# Reading the interface of a minibinder for a phage-related protein

The starting design is a 90-residue minibinder that rests against its target, a phage-related protein, mainly through one helix and one strand. All structures and binding effects described here are computed predictions, not measurements.

Target: MKSNGLKFEEETVATPAEITFCNNKIWSGNAGRTANCLMVGDIRAIKKTVTIKWYHLTGEQTAQINKYISNVDSPFFNATLLDETFNEIKIRVYAGDPSYEIFGWDEKRQFCKGVAVDLIMQ

Starting design: NLAMHEMYLDVDENQLKNVQELFAAIDKSGEKVEDELPVLDENGQPQTVTLKKDDPLAGLAKAIGIYQKAVAVAKEKVAAAEAELAHHHH

The two are predicted to dock like this:
Amino acid sequence: MKSNGLKFEEETVATPAEITFCNNKIWSGNAGRTANCLMVGDIRAIKKTVTIKWYHLTGEQTAQINKYISNVDSPFFNATLLDETFNEIKIRVYAGDPSYEIFGWDEKRQFCKGVAVDLIMQ
Amino acid sequence: NLAMHEMYLDVDENQLKNVQELFAAIDKSGEKVEDELPVLDENGQPQTVTLKKDDPLAGLAKAIGIYQKAVAVAKEKVAAAEAELAHHHH
Repeated sequence: MKSNGLKFEEETVATPAEITFCNNKIWSGNAGRTANCLMVGDIRAIKKTVTIKWYHLTGEQTAQINKYISNVDSPFFNATLLDETFNEIKIRVYAGDPSYEIFGWDEKRQFCKGVAVDLIMQ
Repeated sequence: NLAMHEMYLDVDENQLKNVQELFAAIDKSGEKVEDELPVLDENGQPQTVTLKKDDPLAGLAKAIGIYQKAVAVAKEKVAAAEAELAHHHH
């Protein structure tokens, strides 16, 4: 097996140039410090946020990605990727607000210099 | 580990392919383009390649060269990881 590509649902999309993982700890409502400054509480969940950047995408590759990250009718989708320990995971996510840097030189062809988005666990 | 290096190789190969496609398109059209392109070198360090309006292909050739070197280095790292994995599991 040569690589683990990024999939949205069952479609392989362009492999990201940069990926950053943040595992957000969600604490119980009683978390905090006691009178003697001892941290107490329980972690209820880990909510993963995956920040993705792509460079040098064709218009076709950008359109394929945009189908998922800018979809107003179906904002949640499954993402399959290697996690921060390089194990394959499948997580249900929604996209934050994507940004696009467009490089186009003629009406028939457009390239994105970069696409950036956060994928946030539901 | 091997999966990590395979992912980096796949990234570099896709970037090279896309920049080569961009080069071919601009070469065919003859269009004058002025821009800056972000690239990642063989050490994962961000670089910027400038496309000058009167010779944008020179900048694209530089970007292609950076990615060709990055692909070569990534292939070496995959091979080293494959060798290490085979040795470790014997």

Along the binder's first helix, M4 and M7 lie against target F86 and L82, N18 hydrogen-bonds to target Q61 and the H56 backbone, and L22 meets the target's F103 and F111 rings. On the binder's first strand, D35 forms a salt bridge with target K113, while E36 and P38 make backbone hydrogen bonds to target K113 and H56. Binder V19, L37 and Y67 also gather around that histidine.

Each step makes one or two substitutions in the working design, the best variant so far, and is judged against it. Substitutions always refer to the binder.

## 1. L37M

L37M leaves predicted binding essentially unchanged. On the first strand, leucine touches target H56 and K113; methionine keeps H56 and trades K113 for F103 and F111. One medium-sized hydrophobic side chain appears to serve as well as the other, and the working design keeps L37.

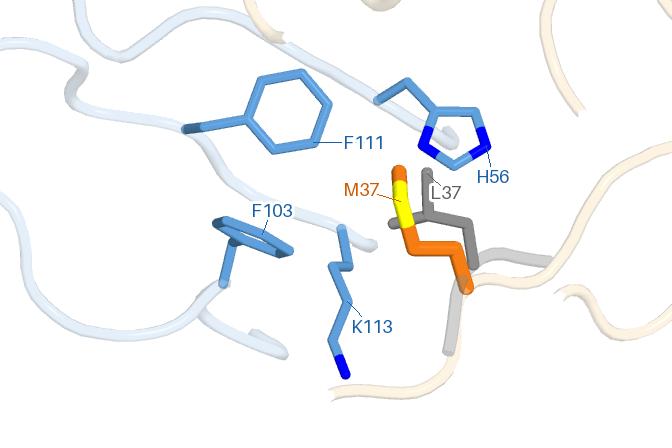
L37M beside target H56, F103, F111 and K113, with the old side chain gray, the new one orange and target residues blue. Each close-up shows one of several predicted models, with close polar atoms joined by dashes; the text counts only contacts that most of the models share.

## 2. Q15M and L22M

With Q15M and L22M, predicted binding is stronger. Both sit on the first helix. Binder M15 retains glutamine's contact with target Y55 and adds H56, while M22 meets target F103 and F111 as leucine did. Flexible, sulfur-containing methionine often fits well against aromatic rings, which could help at either position. Both substitutions join the working design.

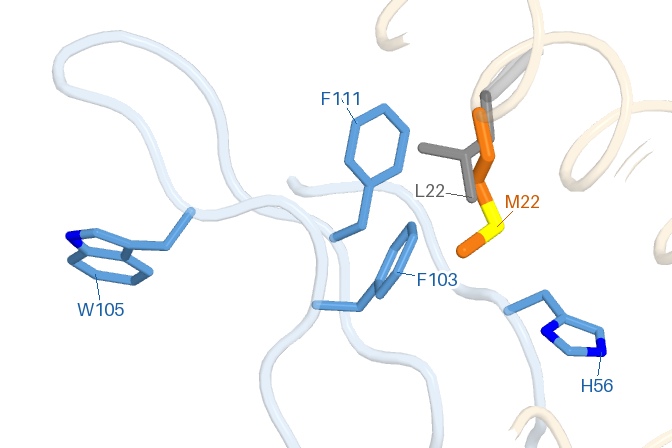
L22M among target H56, F103, W105 and F111.

## 3. A25Y

The predicted effect of A25Y is neutral. Late in the first helix, alanine only grazes target R109, whereas tyrosine reaches target E107 and F111. The extra contact brings no clear benefit, so A25 stays.

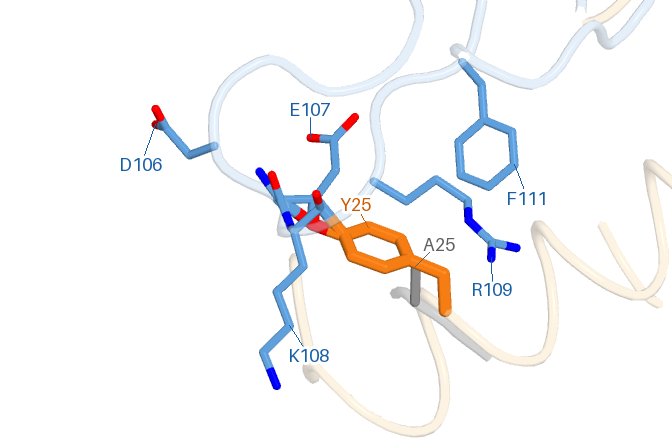
A25Y near target D106, E107, K108, R109 and F111.

## 4. V19Y and A25Y

Combining V19Y with A25Y makes predicted binding far weaker, and the binder no longer has a reliable position on the target. Since A25Y alone is neutral, suspicion falls on V19Y. Its valine sits against target H56, where there may be no room for a large ring. Neither substitution is kept.

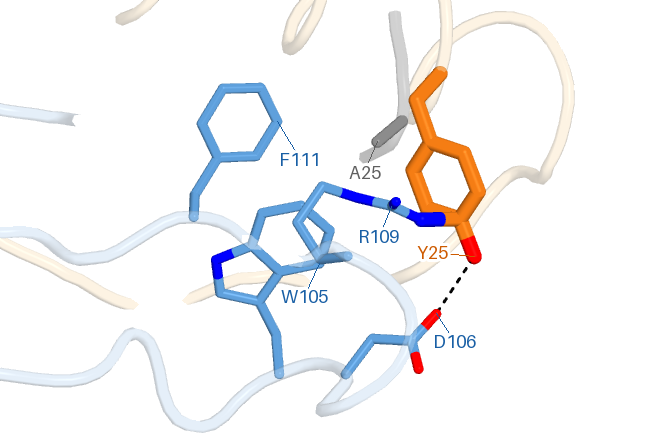
A25Y with target W105, D106, R109 and F111.

## 5. M22R and D35S

The M22R and D35S variant underperforms badly in silico, with no dependable bound arrangement. Arginine puts a charge where methionine lay against target F103 and F111, and serine removes the charge that paired with target K113. Either could be costly, and the working design takes neither.

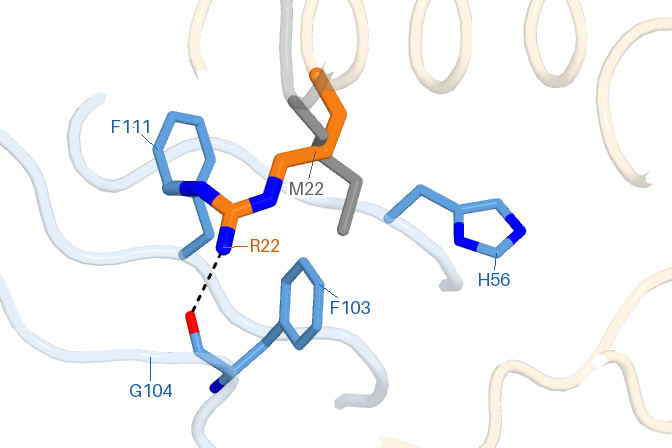
M22R alongside target H56, F103, G104 and F111.

## 6. E36R and L37D

E36R and L37D have a strongly negative predicted effect, leaving the binder's placement uncertain. Binder E36 bonds to target K113 through the backbone, which arginine could in principle still do. Aspartate seems the harder fit, since it replaces a hydrophobic contact with target F103 and K113 with a short, charged group that prefers water. Both are dropped.

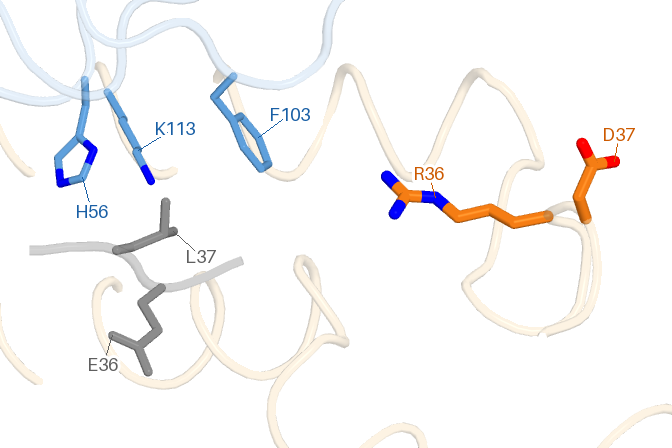
E36R and L37D, overlaid on the earlier design's pose, with target H56, F103 and K113.

## 7. D35A and P46S

The modelled interface deteriorates with D35A and P46S. Alanine gives up both the salt bridge to target K113 and the contact with F103. Binder position 46, on the second strand, only skims the target before and after, so the missing aspartate is the likelier cause. The working design stays as it is.

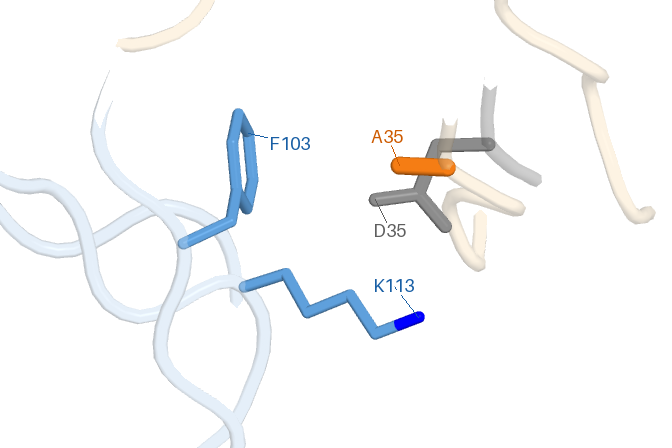
D35A next to target F103 and K113.

## 8. V11A

V11A outperforms the working design in silico. This first-helix position touches target T15 with either side chain, and elsewhere binder L40 gains contact with target E18. The local contacts do not explain the gain, though alanine's greater preference for helices may contribute. A11 is carried forward.

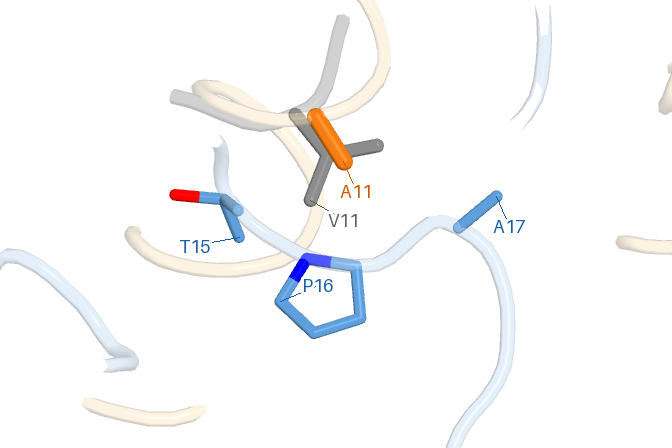
V11A facing target T15, P16 and A17.

## 9. A3E and M22R

Predicted binding is much weaker with A3E and M22R. Glutamate settles against target L82, which alanine hardly reached. Arginine still touches target F103 and F111, and even adds a hydrogen bond to the G104 backbone and a salt bridge to D106. Those bonds may not repay the cost of placing charges against hydrophobic surfaces. Both substitutions are set aside.

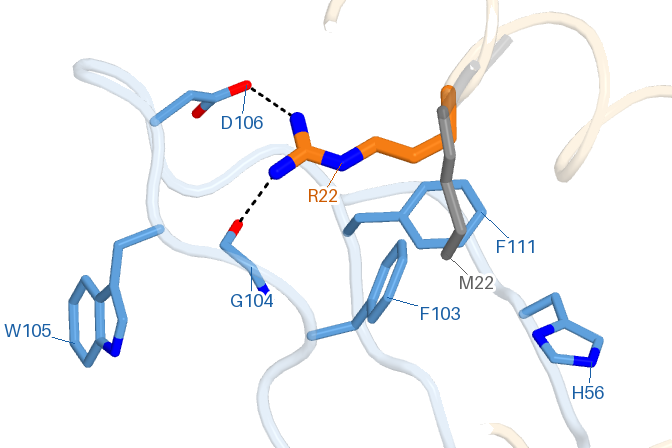
M22R surrounded by target H56, F103, G104, W105, D106 and F111.

## 10. N1R and L40Q

N1R with L40Q makes the modelled interface deteriorate sharply. At the binder's tip, arginine loses asparagine's contact with target F86. On the strand, glutamine keeps target Y55 and hydrogen-bonds to E18, but loses leucine's contact with A17. Reduced packing at either site could be responsible, and neither change is retained.

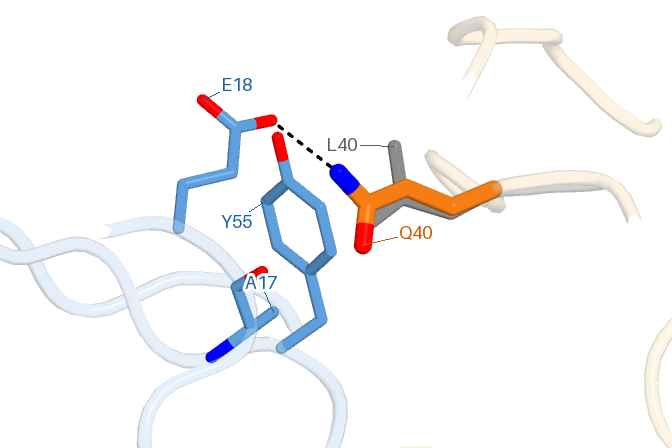
L40Q beside target A17, E18 and Y55.

## 11. N18L and E36Q

The predicted effect of N18L and E36Q is strongly negative. Leucine still touches target H56, but cannot reproduce asparagine's hydrogen bonds to that residue's backbone and to Q61. Binder N14 loses its bond to target Q61 too. Because binder Q36 preserves the backbone bond to target K113, the broken polar network is the more plausible explanation. The pair is discarded.

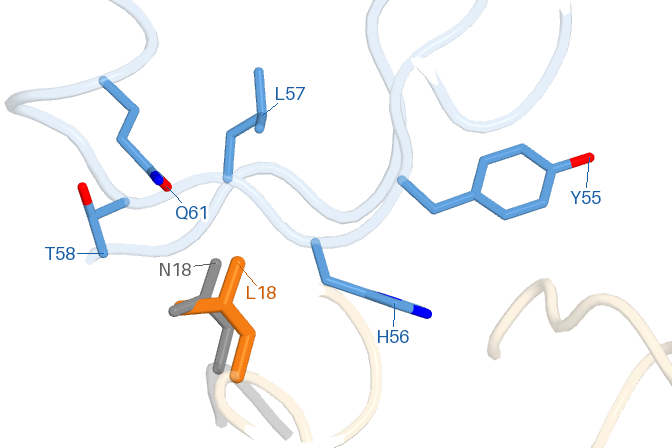
N18L with target Y55, H56, L57, T58 and Q61.

## 12. M15Q and L51F

Together, M15Q and L51F underperform in silico. Binder M15 spans target A17, Y55 and H56, while glutamine holds only H56. On the second strand, phenylalanine meets target F103 just as leucine did. This suggests that methionine's broad contact matters, although the two effects are not separated. M15 and L51 remain.

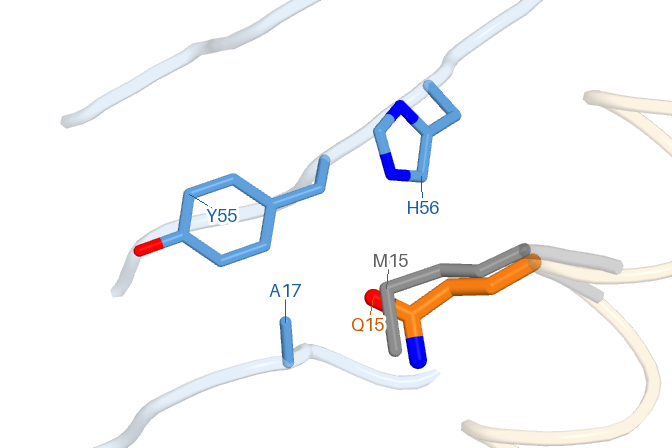
M15Q opposite target A17, Y55 and H56.

## 13. E21F and L37Y

E21F and L37Y give far weaker predicted binding. Phenylalanine maintains the helix's contact with target F111. Tyrosine keeps target F103 and K113 and adds a hydrogen bond to H56, but its neighbors suffer: binder E36 loses its backbone bond to target K113, and binder P38 leaves target Y55. The bulky ring may be displacing the strand. Neither is adopted.

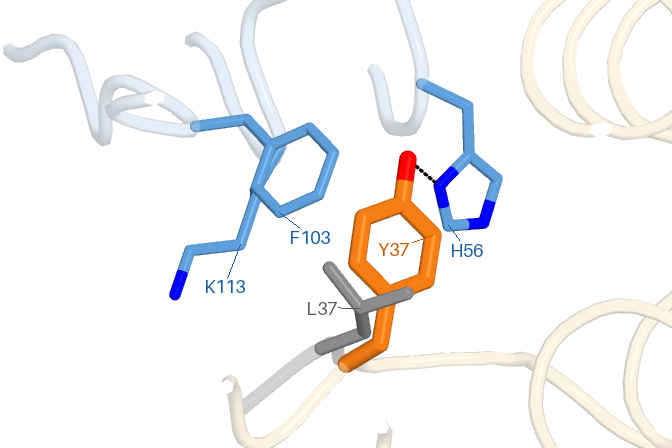
L37Y among target H56, F103 and K113.

## 14. V19H and M22L

With V19H and M22L, the modelled interface deteriorates severely, and no trustworthy docked position emerges. Leucine at binder position 22 already contacted target F103 and F111 in the starting design, which makes V19H the stronger suspect. Like tyrosine, histidine may be too large for valine's place against target H56. Both are left behind.

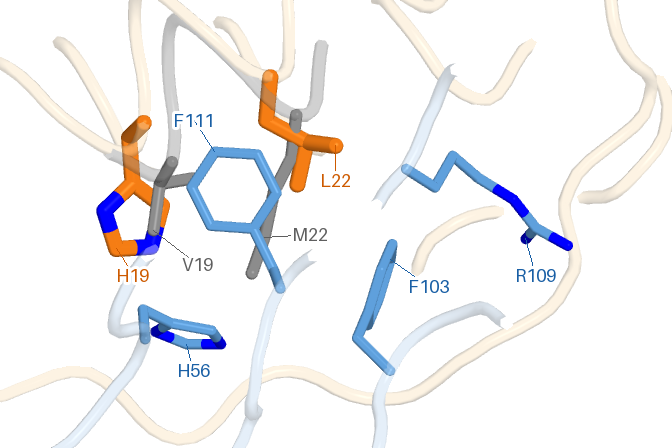
M22L and V19H near target H56, F103, R109 and F111.

## 15. E21R

E21R performs about the same in silico. Glutamate and arginine both lean on target F111, so the contact probably depends on the side chain's carbon stem more than on its charge. The working design keeps E21.

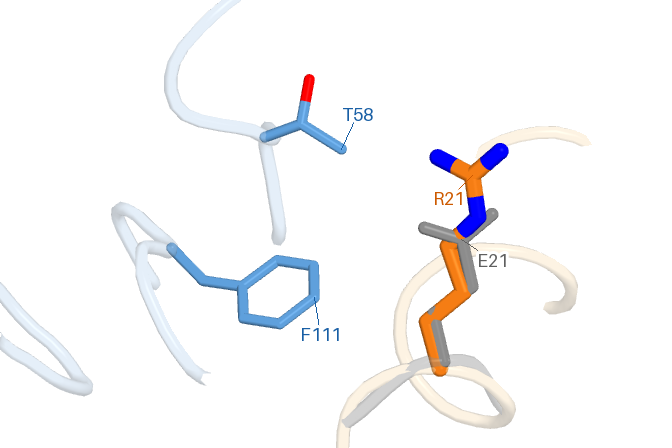
E21R with target T58 and F111.

## 16. E31K and P38Q

The modelled interface improves with E31K and P38Q. In the binder's loop, glutamate had no lasting partner, while lysine lies against target W105 and hydrogen-bonds to its backbone. Binder M22 and D35 also engage that tryptophan. Glutamine loses proline's packing with target Y55 and K113 but preserves the backbone bond to H56. The new W105 contacts may explain the gain, though neither substitution is tested alone. Both are kept.

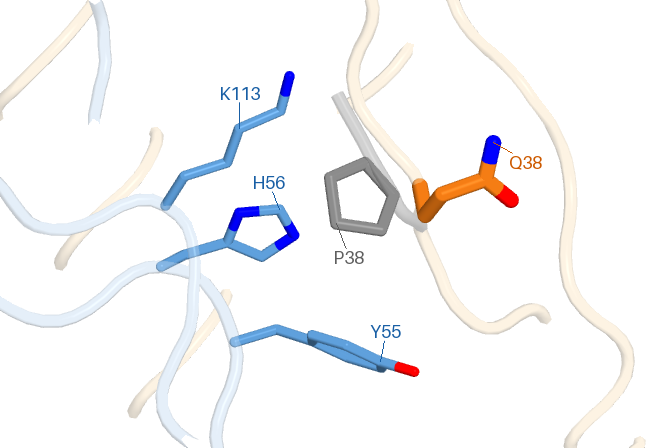
P38Q alongside target Y55, H56 and K113.

## 17. L37S

L37S makes predicted binding far weaker, and the binder cannot be placed with confidence. Leucine rested against target H56 and F103, a space that small, polar serine presumably cannot fill. As a lone substitution, this is direct evidence that binder position 37 matters to the modelled interface. L37 stays.

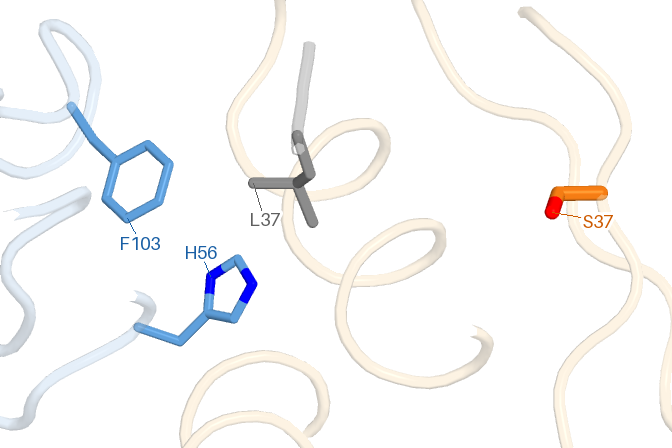
L37S, superimposed on the earlier design's pose, with target H56 and F103.

## 18. M15Y and D35L

M15Y paired with D35L underperforms by a wide margin in silico. Tyrosine keeps methionine's partners and adds hydrogen bonds to the backbone of target T15, A17 and Y55. Leucine retains target F103 but forfeits aspartate's salt bridge to K113 and hydrogen bond to W105. That loss may outweigh the new bonds, or tyrosine may itself crowd the helix. Neither goes forward.

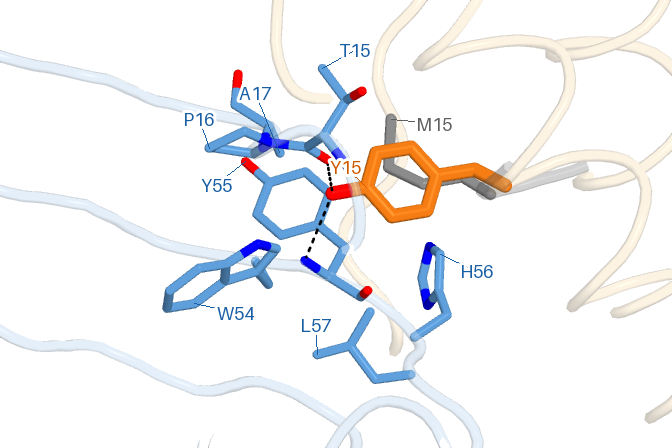
M15Y amid target T15, P16, A17, W54, Y55, H56 and L57.

## 19. E21L and Q38R

E21L and Q38R have a positive predicted effect. Leucine takes over glutamate's contact with target F111, giving the ring a nonpolar partner. Arginine keeps the backbone bond to target H56 and adds packing with Y55 and a salt bridge to E101. Both changes make chemical sense, so neither can claim the credit alone, and both enter the working design.

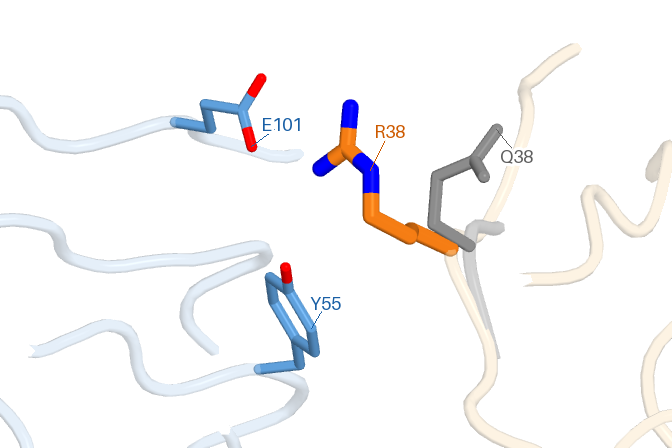
Q38R next to target Y55 and E101.

## What this target wants from a binder

The best design overall comes from step 19 and carries V11A, Q15M, E21L, L22M, E31K and P38R relative to the start. Its predicted binding is far stronger, and its interface is modelled with confidence. Here binder K31 pairs with target E107, while binder I26 and V33 touch target W105.

Final design: NLAMHEMYLDADENMLKNVQLMFAAIDKSGKKVEDELRVLDENGQPQTVTLKKDDPLAGLAKAIGIYQKAVAVAKEKVAAAEAELAHHHH

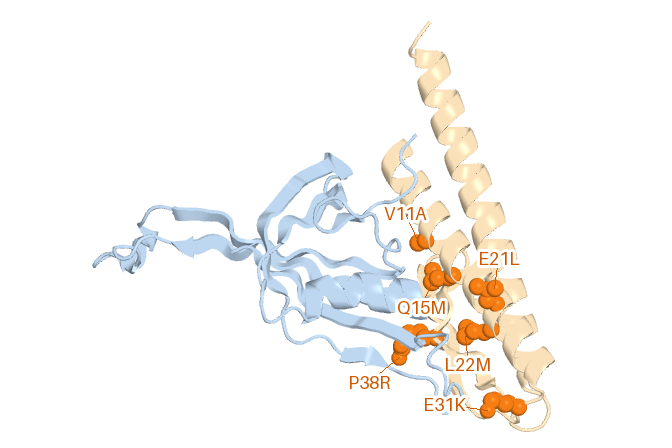
The whole final complex, with the target pale blue, the binder pale orange and side chains that differ from the start as orange spheres.

The predictions favor moderately sized hydrophobic side chains against the target's Y55, H56, F103 and F111. On the binder, that means methionine at 15 and 22, compact valine at 19, leucine or methionine at 37, and leucine at 40. Position 37 has the most direct support, since the others were changed only in pairs. Alanine is preferred to valine at 11, while 21 and 25 are more forgiving.

Around that core, the predictions favor well-matched polar partners: binder N18 bonding to target H56 and Q61, binder D35 pairing with target K113, and backbone bonds from binder positions 36 and 38 holding the strand. Positive side chains at 31 and 38 appear to suit target E107 and E101.

The changes to avoid, judging by the variants with weaker predicted binding, are rings at binder position 19, arginine at 22, small polar or bulky aromatic residues at 37, and removal of the polar groups at 18 and 35. Added hydrogen bonds alone are a poor guide, as several variants gain them and still fall far behind in silico.